Client: What is the target, and where is its site?

Consultant: It is bS20, a protein of the bacterial small ribosomal subunit. The site spans two helical stretches and the loops following them. All structures and outcomes here come from computed predictions, not binding measurements.

Client: The target sequence is: MANIKSQIKRNRQNEKRRLRNRTVRGTARTAVNNARKVVETGKPESKEAVMKAISMLDKAAEKGVIHKNNAARRKSRLMKHLAALTGKSE

The starting nanobody, numbered sequentially along its chain, is: QVQLQESGGGLVQPGGSLRLSCAASGSGFRIIQSGWYRQTPGNQRELVATINKLGELRYADSLKGRFTISRENAENTVYLQMNSLKPEDTAIYYCKYAVALSSDDYRGYWGQGTQVTVSS

Folding the sequences together gives this model.
């Protein structure tokens, strides 16, 4: 049947997408966890770590791997934690 | 909550020294970073020095060698030793603590400021 070849192709594409999505989600999670650890210790590289985590969250949201509202909430929390360190006056 | 008590400011001659101190009191927090900032009229607060949870120090480049930050962990107190003071060091000095109230709640707390005046 012609549909058997189409099913095999679709199954391979679905598996490739699952693996890509797992990698994108894992990369974002790792970057967020690293940023939290760096900020918690007050290290000077905190800004760089937070900016990297924000970039990975944006990529994950753009690819639909996480919901955009979830990404926005996590970014906001990271920026608030960074602001506690940077000493910007309010 | 966290309350900060600053001391050690005042009037000093050029070339003199002052030691500022800032004690943090209260409960339910962990200190992430402590430091000193200063502000002159019409300008933003600028970094003087910080010390983080691991004991790593950071100084404003122009002040390194004259100013030394240290801390006493047992009493949650941070110090700023200021030597060879110049009239341009005249400012309000603020201590600042960055603390964690929980794993998801970080806050910055500022002292009320102490005036340092270096005048000939």

Every mutation is in the nanobody, and each mutant is compared with the parent sequence, meaning the best so far. What about p.Asn52Thr with p.Arg107Leu?

Consultant: The calculation disfavors it. In the parent, CDR2's Asn52 hydrogen-bonds to the backbone of target Gly42, while CDR3's Arg107 only grazes target Ala84. Shorter threonine might miss that bond, but the mutant has no reliable pose to check.

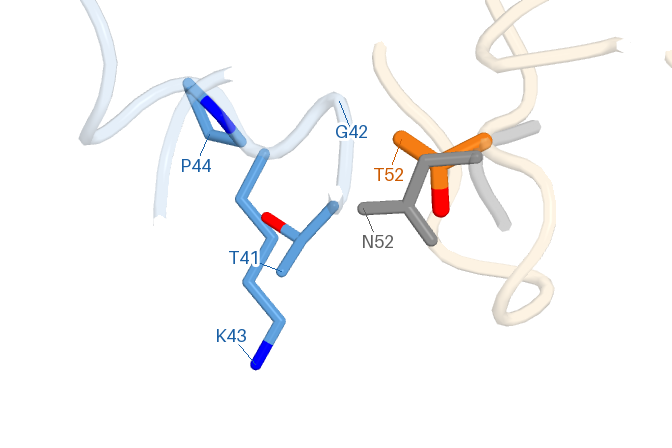
Position 52 in p.Asn52Thr near target Gly42 and Lys43, with the old side chain gray, the new one orange and target residues blue. Here and below, any dashes link polar atoms that lie close in one sampled model; only those that persist from model to model count as bonds in the text.

Client: And p.Asn52Lys with p.Lys96Tyr?

Consultant: Binding is predicted to be much weaker, with no dependable pose. Besides Asn52, this replaces CDR3's Lys96, which hydrogen-bonds to the backbone of target Ala84 and Leu85. Lysine's flexible, positive tip plausibly suits those carbonyls, though either mutation could be responsible.

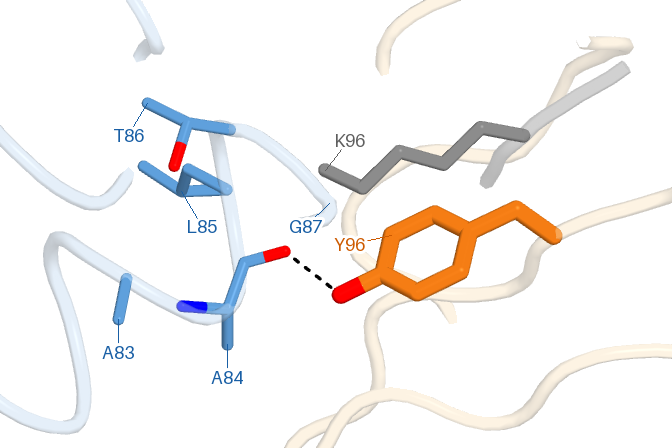
The p.Lys96Tyr mutation beside target Ala84, Leu85 and Gly87.

Client: What does p.Asp104Leu do?

Consultant: The prediction is essentially unchanged, so the parent stays. This CDR3 position trades a salt bridge with target Arg36 for packing against target Arg77, keeping its backbone hydrogen bond to target His81. The new packing may offset the lost charge pair.

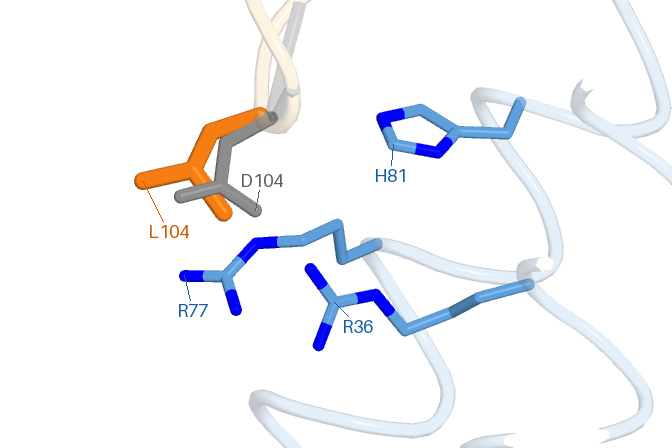
The p.Asp104Leu mutation with target Arg36, Arg77 and His81.

Client: How about p.Ile32Phe with p.Ser103Ala?

Consultant: This pair is disfavored by the calculation. CDR1's Ile32 rests against target Glu40, Thr41 and Leu85, whereas CDR3's Ser103 is peripheral. A ring may fit poorly there, but the mutant's placement is too uncertain to tell.

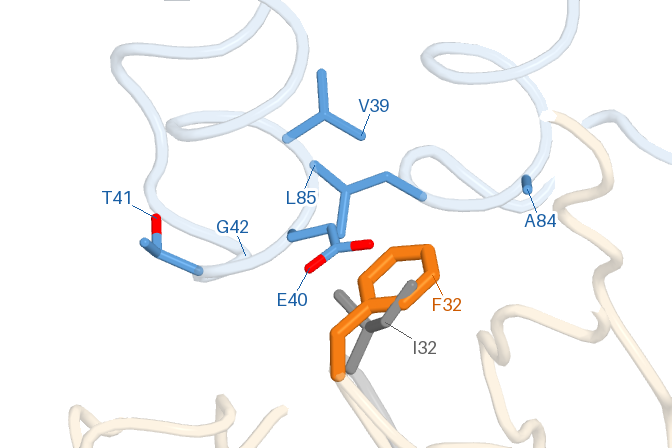
The p.Ile32Phe mutation near target Glu40, Thr41 and Leu85.

Client: What of p.Asn52Phe with p.Asp105Glu?

Consultant: It is predicted to bind more weakly. Phe52 trades the hydrogen bond for packing on target Gly42, Lys43 and Pro44, while CDR3's position 105 still just brushes target His81. Binder Tyr106 gains a hydrogen bond to target Glu40, but binder Lys53 and Leu54 lose hold of target Thr41, which may matter more.

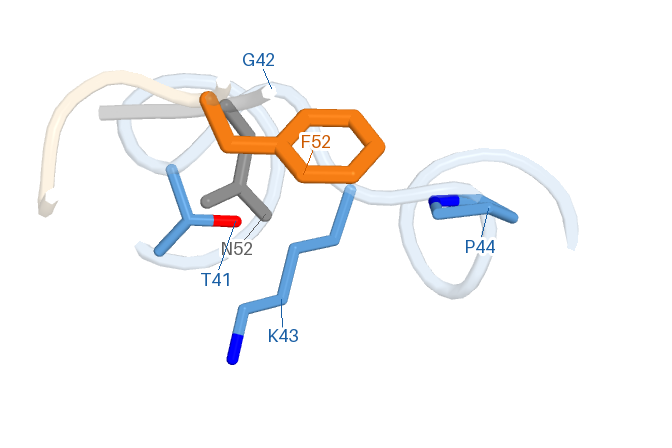
The p.Asn52Phe mutation beside target Gly42, Lys43 and Pro44.

Client: And p.Leu54Gly with p.Asp105Asn?

Consultant: Again the calculation disfavors it. Glycine lacks the side chain that CDR2's Leu54 lays against target Thr41, and Asn105 remains marginal. Although Tyr106 gains a bond to target Glu40, Lys53 loses its contacts with target Thr41, and Lys96 its bond to target Leu85.

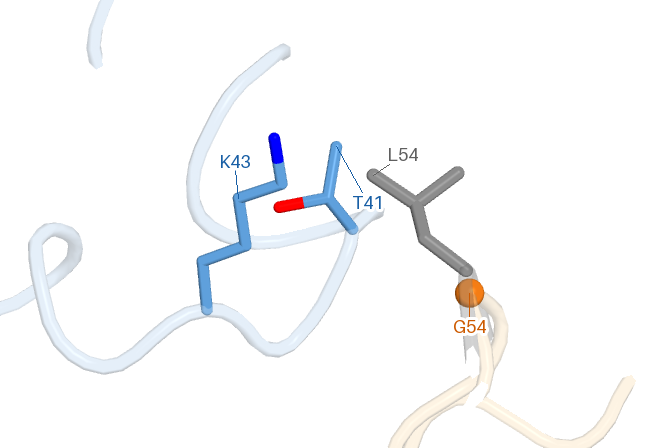
The p.Leu54Gly mutation near target Thr41 and Lys43.

Client: What happens with p.Ala98Leu and p.Gly108Arg, both in CDR3?

Consultant: Predicted binding weakens sharply. Ala98 sits against target Leu85, and Gly108 skims target Ala84. Larger side chains may crowd this helix, though no trustworthy pose emerges to confirm it.

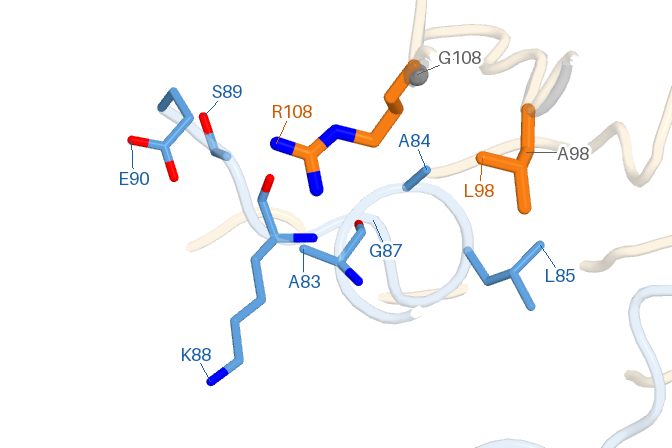
The p.Ala98Leu and p.Gly108Arg mutant, laid onto the parent's pose, near target Ala84 and Leu85.

Client: How does p.Asn52Tyr with p.Lys53Arg fare?

Consultant: The calculation favors it, and it becomes the parent sequence. Tyr52 swaps the hydrogen bond for packing on target Gly42, Lys43 and Pro44. Position 53 exchanges a salt bridge with target Glu40 for a bond to that residue's backbone, and keeps its hold on target Thr41. Binder Arg30 gains packing on target Glu40, while Leu54 leaves target Thr41. Phe52 packed similarly in a disfavored mutant, so the ring alone may not explain this.

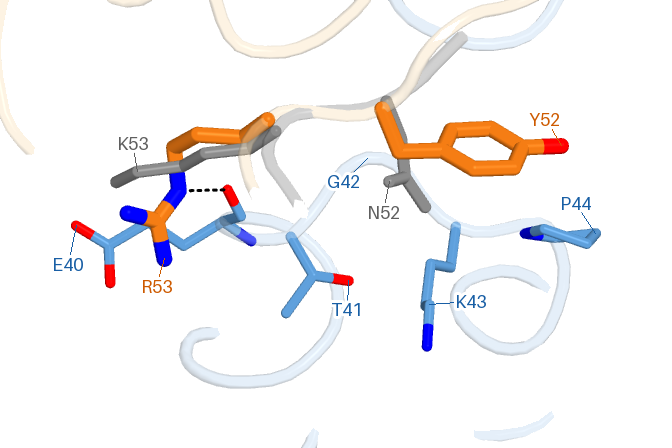
The p.Asn52Tyr and p.Lys53Arg mutations along target Glu40 to Pro44.

Client: And p.Tyr52Asn with p.Tyr106His?

Consultant: This mutant is predicted to bind more tightly and is the new parent, retaining Arg53. Asn52 restores its bond to target Gly42. In CDR3, the smaller His106 packs on target Glu40 and His81 but drops tyrosine's contact with target Val39. Leu54 now touches target Thr41 and Lys43. CDR1's Gln33 loses a bond to target Gly42 and packs on target Leu85, while Arg30's new packing disappears. The two mutations' contributions cannot be separated.

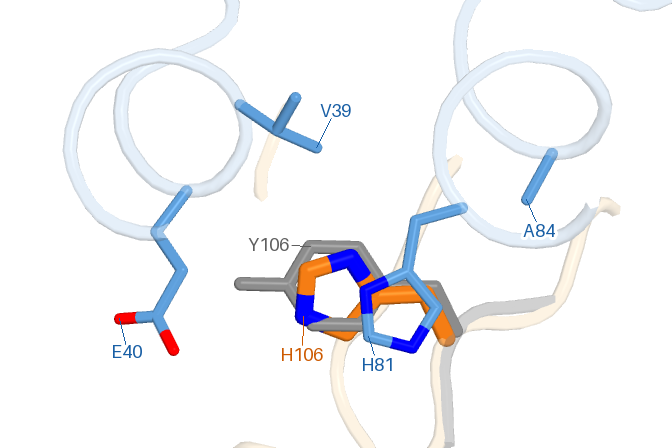
The p.Tyr106His mutation with target Val39, Glu40 and His81.

Client: What about p.Asn52Leu with p.Asp104Ser?

Consultant: It is strongly disfavored by the calculation. Leu52 packs on target Gly42 and Lys43 without the hydrogen bond, and Ser104 forfeits this parent's salt bridges with target Arg36 and Arg77. Gln33 shifts from target Leu85 to Gly42, and Arg53 loses its backbone bond to target Thr41. Since leucine was tolerated at 104 earlier, lost charge may not be the whole explanation.

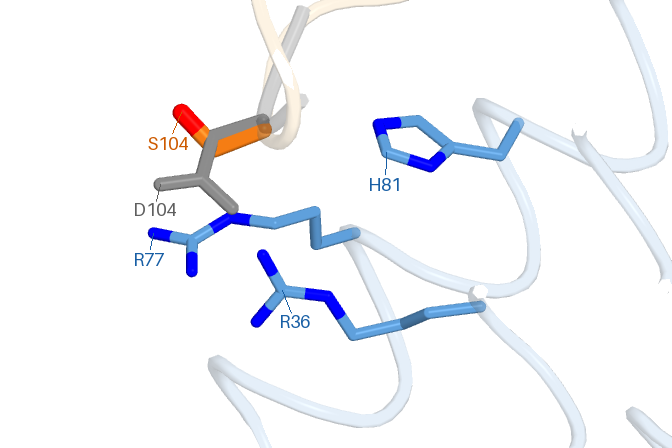
The p.Asp104Ser mutation with target Arg36, Arg77 and His81.

Client: And p.Asn52His with p.Glu56Ser?

Consultant: Far weaker binding is predicted, and the pose is unresolved. The pair removes Asn52, which bonds to target Gly42, and CDR2's Glu56, which forms a salt bridge with target Lys43. Either loss could matter.

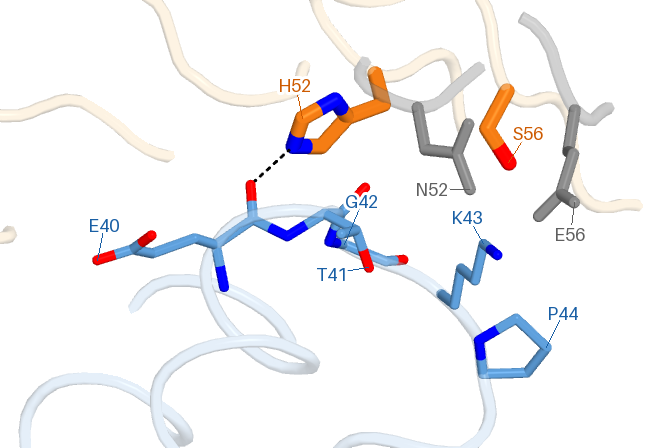
The p.Asn52His and p.Glu56Ser mutations near target Gly42 and Lys43.

Client: What does p.Gly108Ser do alone?

Consultant: It is favored by the calculation and carried forward as the parent. Serine packs on target Ala84, which glycine hardly reached. Lys96 adds a bond to the backbone of target Gly87, and framework Tyr37 and Trp110 pack on target Lys88, with Trp110 leaving Gly87. A small side chain seems to fill a gap and settle its neighbors.

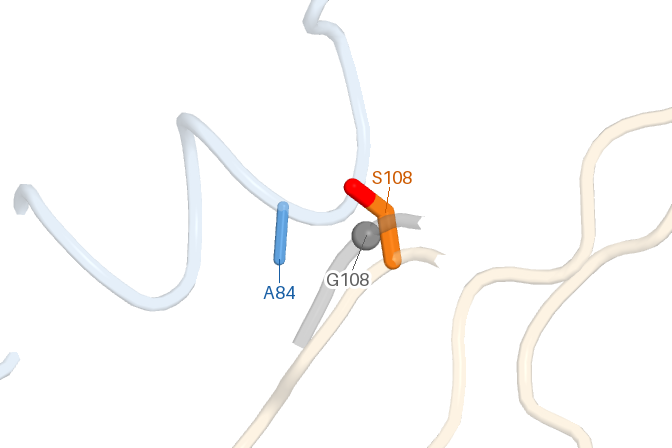
The p.Gly108Ser mutation beside target Ala84.

Client: And p.Glu56Tyr?

Consultant: The mutant is predicted to bind far more weakly, with no credible pose. Tyrosine cannot form the salt bridge with target Lys43. As the only mutation, it suggests that the charge matters, that the ring fits badly, or both.

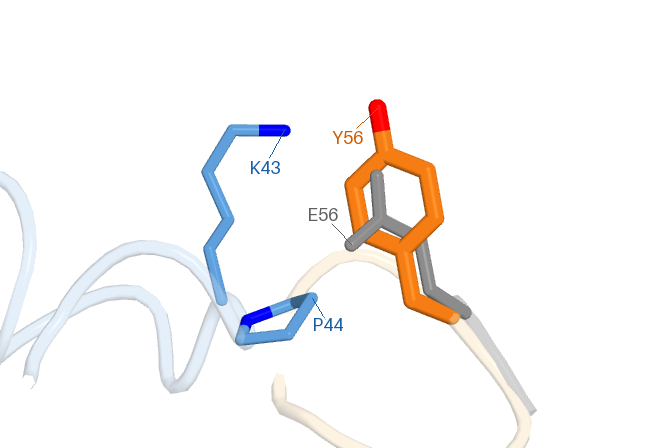
The p.Glu56Tyr mutant, laid onto the parent's pose, near target Lys43 and Pro44.

Client: How about p.Leu54Ser with p.Lys96Gln?

Consultant: The calculation heavily disfavors it. Ser54 scarcely reaches target Thr41 and Lys43, where leucine packed. Of lysine's bonds to the backbone of target Ala84, Leu85 and Gly87, the shorter, neutral Gln96 keeps only the first. Arg53's hydrogen bonds and Tyr37's packing also go, so both sides of the site appear to loosen.

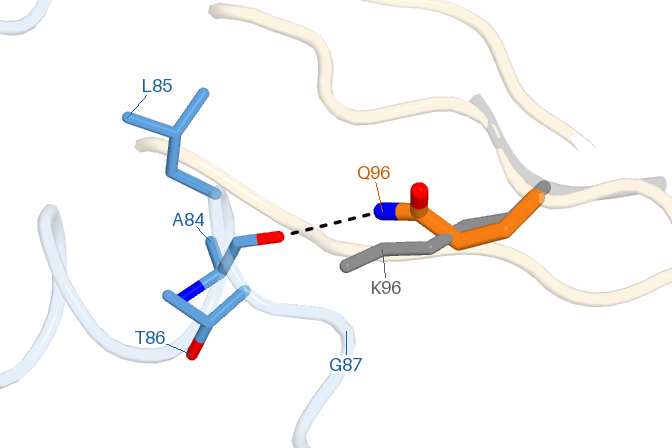
The p.Lys96Gln mutation beside target Ala84, Leu85 and Gly87.

Client: What of p.Arg30Trp with p.Ser108Gly?

Consultant: Predicted binding falls steeply, leaving no reliable pose. Reverting Ser108 undoes the favored packing on target Ala84. CDR1's Arg30 only grazes target Glu40 in this parent, so its contacts say little about tryptophan's effect.

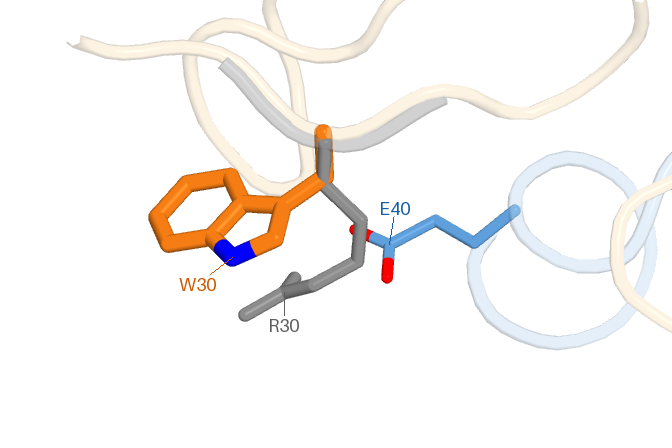
The p.Arg30Trp mutant, laid onto the parent's pose, near target Glu40.

Client: And p.Ile32Leu with p.Asp105Ser?

Consultant: This is strongly disfavored too, and its placement is uncertain. Ile32 packs on target Glu40, and Asp105 has only a glancing contact with target His81. Branching or loop shape might matter, but such modest contacts do not explain so large a drop.

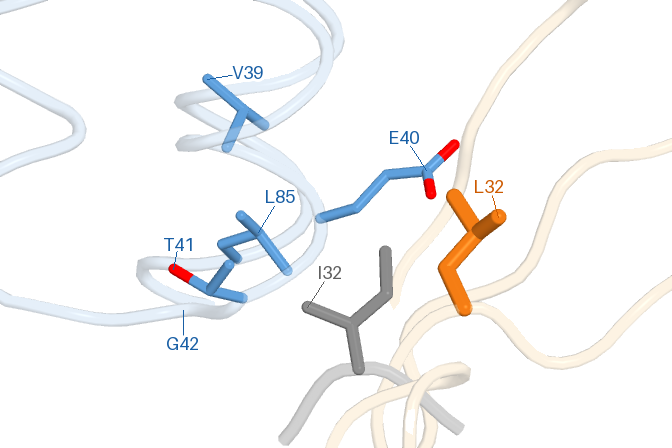
The p.Ile32Leu mutation near target Glu40, Thr41 and Leu85.

Client: What about p.His106Phe?

Consultant: Much weaker binding is predicted. Phenylalanine packs on target Val39 and Glu40 as well as His81, and Lys96 adds packing on target Gly87. Yet Glu56 loses its salt bridge, and Gln33 and Tyr37 lose their packing on target Leu85 and Lys88. The larger, nonpolar ring may shift the binder at the expense of other contacts.

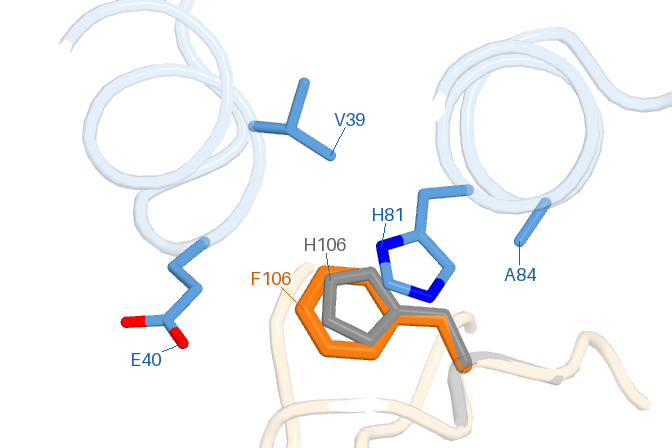
The p.His106Phe mutation with target Val39, Glu40 and His81.

Client: Which design is best overall?

Consultant: The one carrying p.Lys53Arg, p.Tyr106His and p.Gly108Ser. The calculation favors it far above the start and models its interface confidently. Its sequence is: QVQLQESGGGLVQPGGSLRLSCAASGSGFRIIQSGWYRQTPGNQRELVATINRLGELRYADSLKGRFTISRENAENTVYLQMNSLKPEDTAIYYCKYAVALSSDDHRSYWGQGTQVTVSS

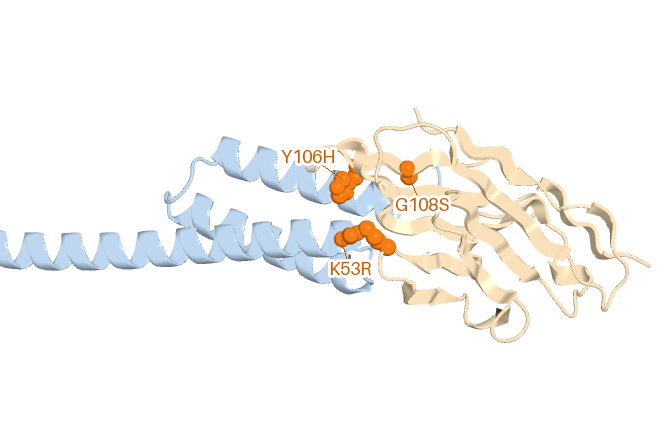
The final complex, with the target pale blue, the binder pale orange and side chains that differ from the start as orange spheres.

Client: So what does this target want from a binder?

Consultant: The predictions favor hydrogen bonds to its backbone in two places. Binder Asn52 and Arg53 engage target Glu40 to Gly42, supported by nonpolar Leu54 and by acidic Glu56 facing target Lys43. Binder Lys96, long and positive, reaches target Ala84, Leu85 and Gly87, with Gln33 also bonding to target Leu85.

Around these, they favor small side chains at binder positions 98 and 108, with serine over glycine at 108, and histidine over phenylalanine at 106. Ile32 rests on target Glu40, and aromatic Tyr37 and Trp110 cover target Lys88. Asp104 pairs with target Arg36 and Arg77, although leucine was tolerated earlier.

The clearest things to avoid are tyrosine at 56 and phenylalanine at 106, each disfavored alone. Shrinking Leu54, replacing Ile32 or Lys96, and adding bulk at 98 and 108 also look unfavorable, though that evidence comes only from paired mutations.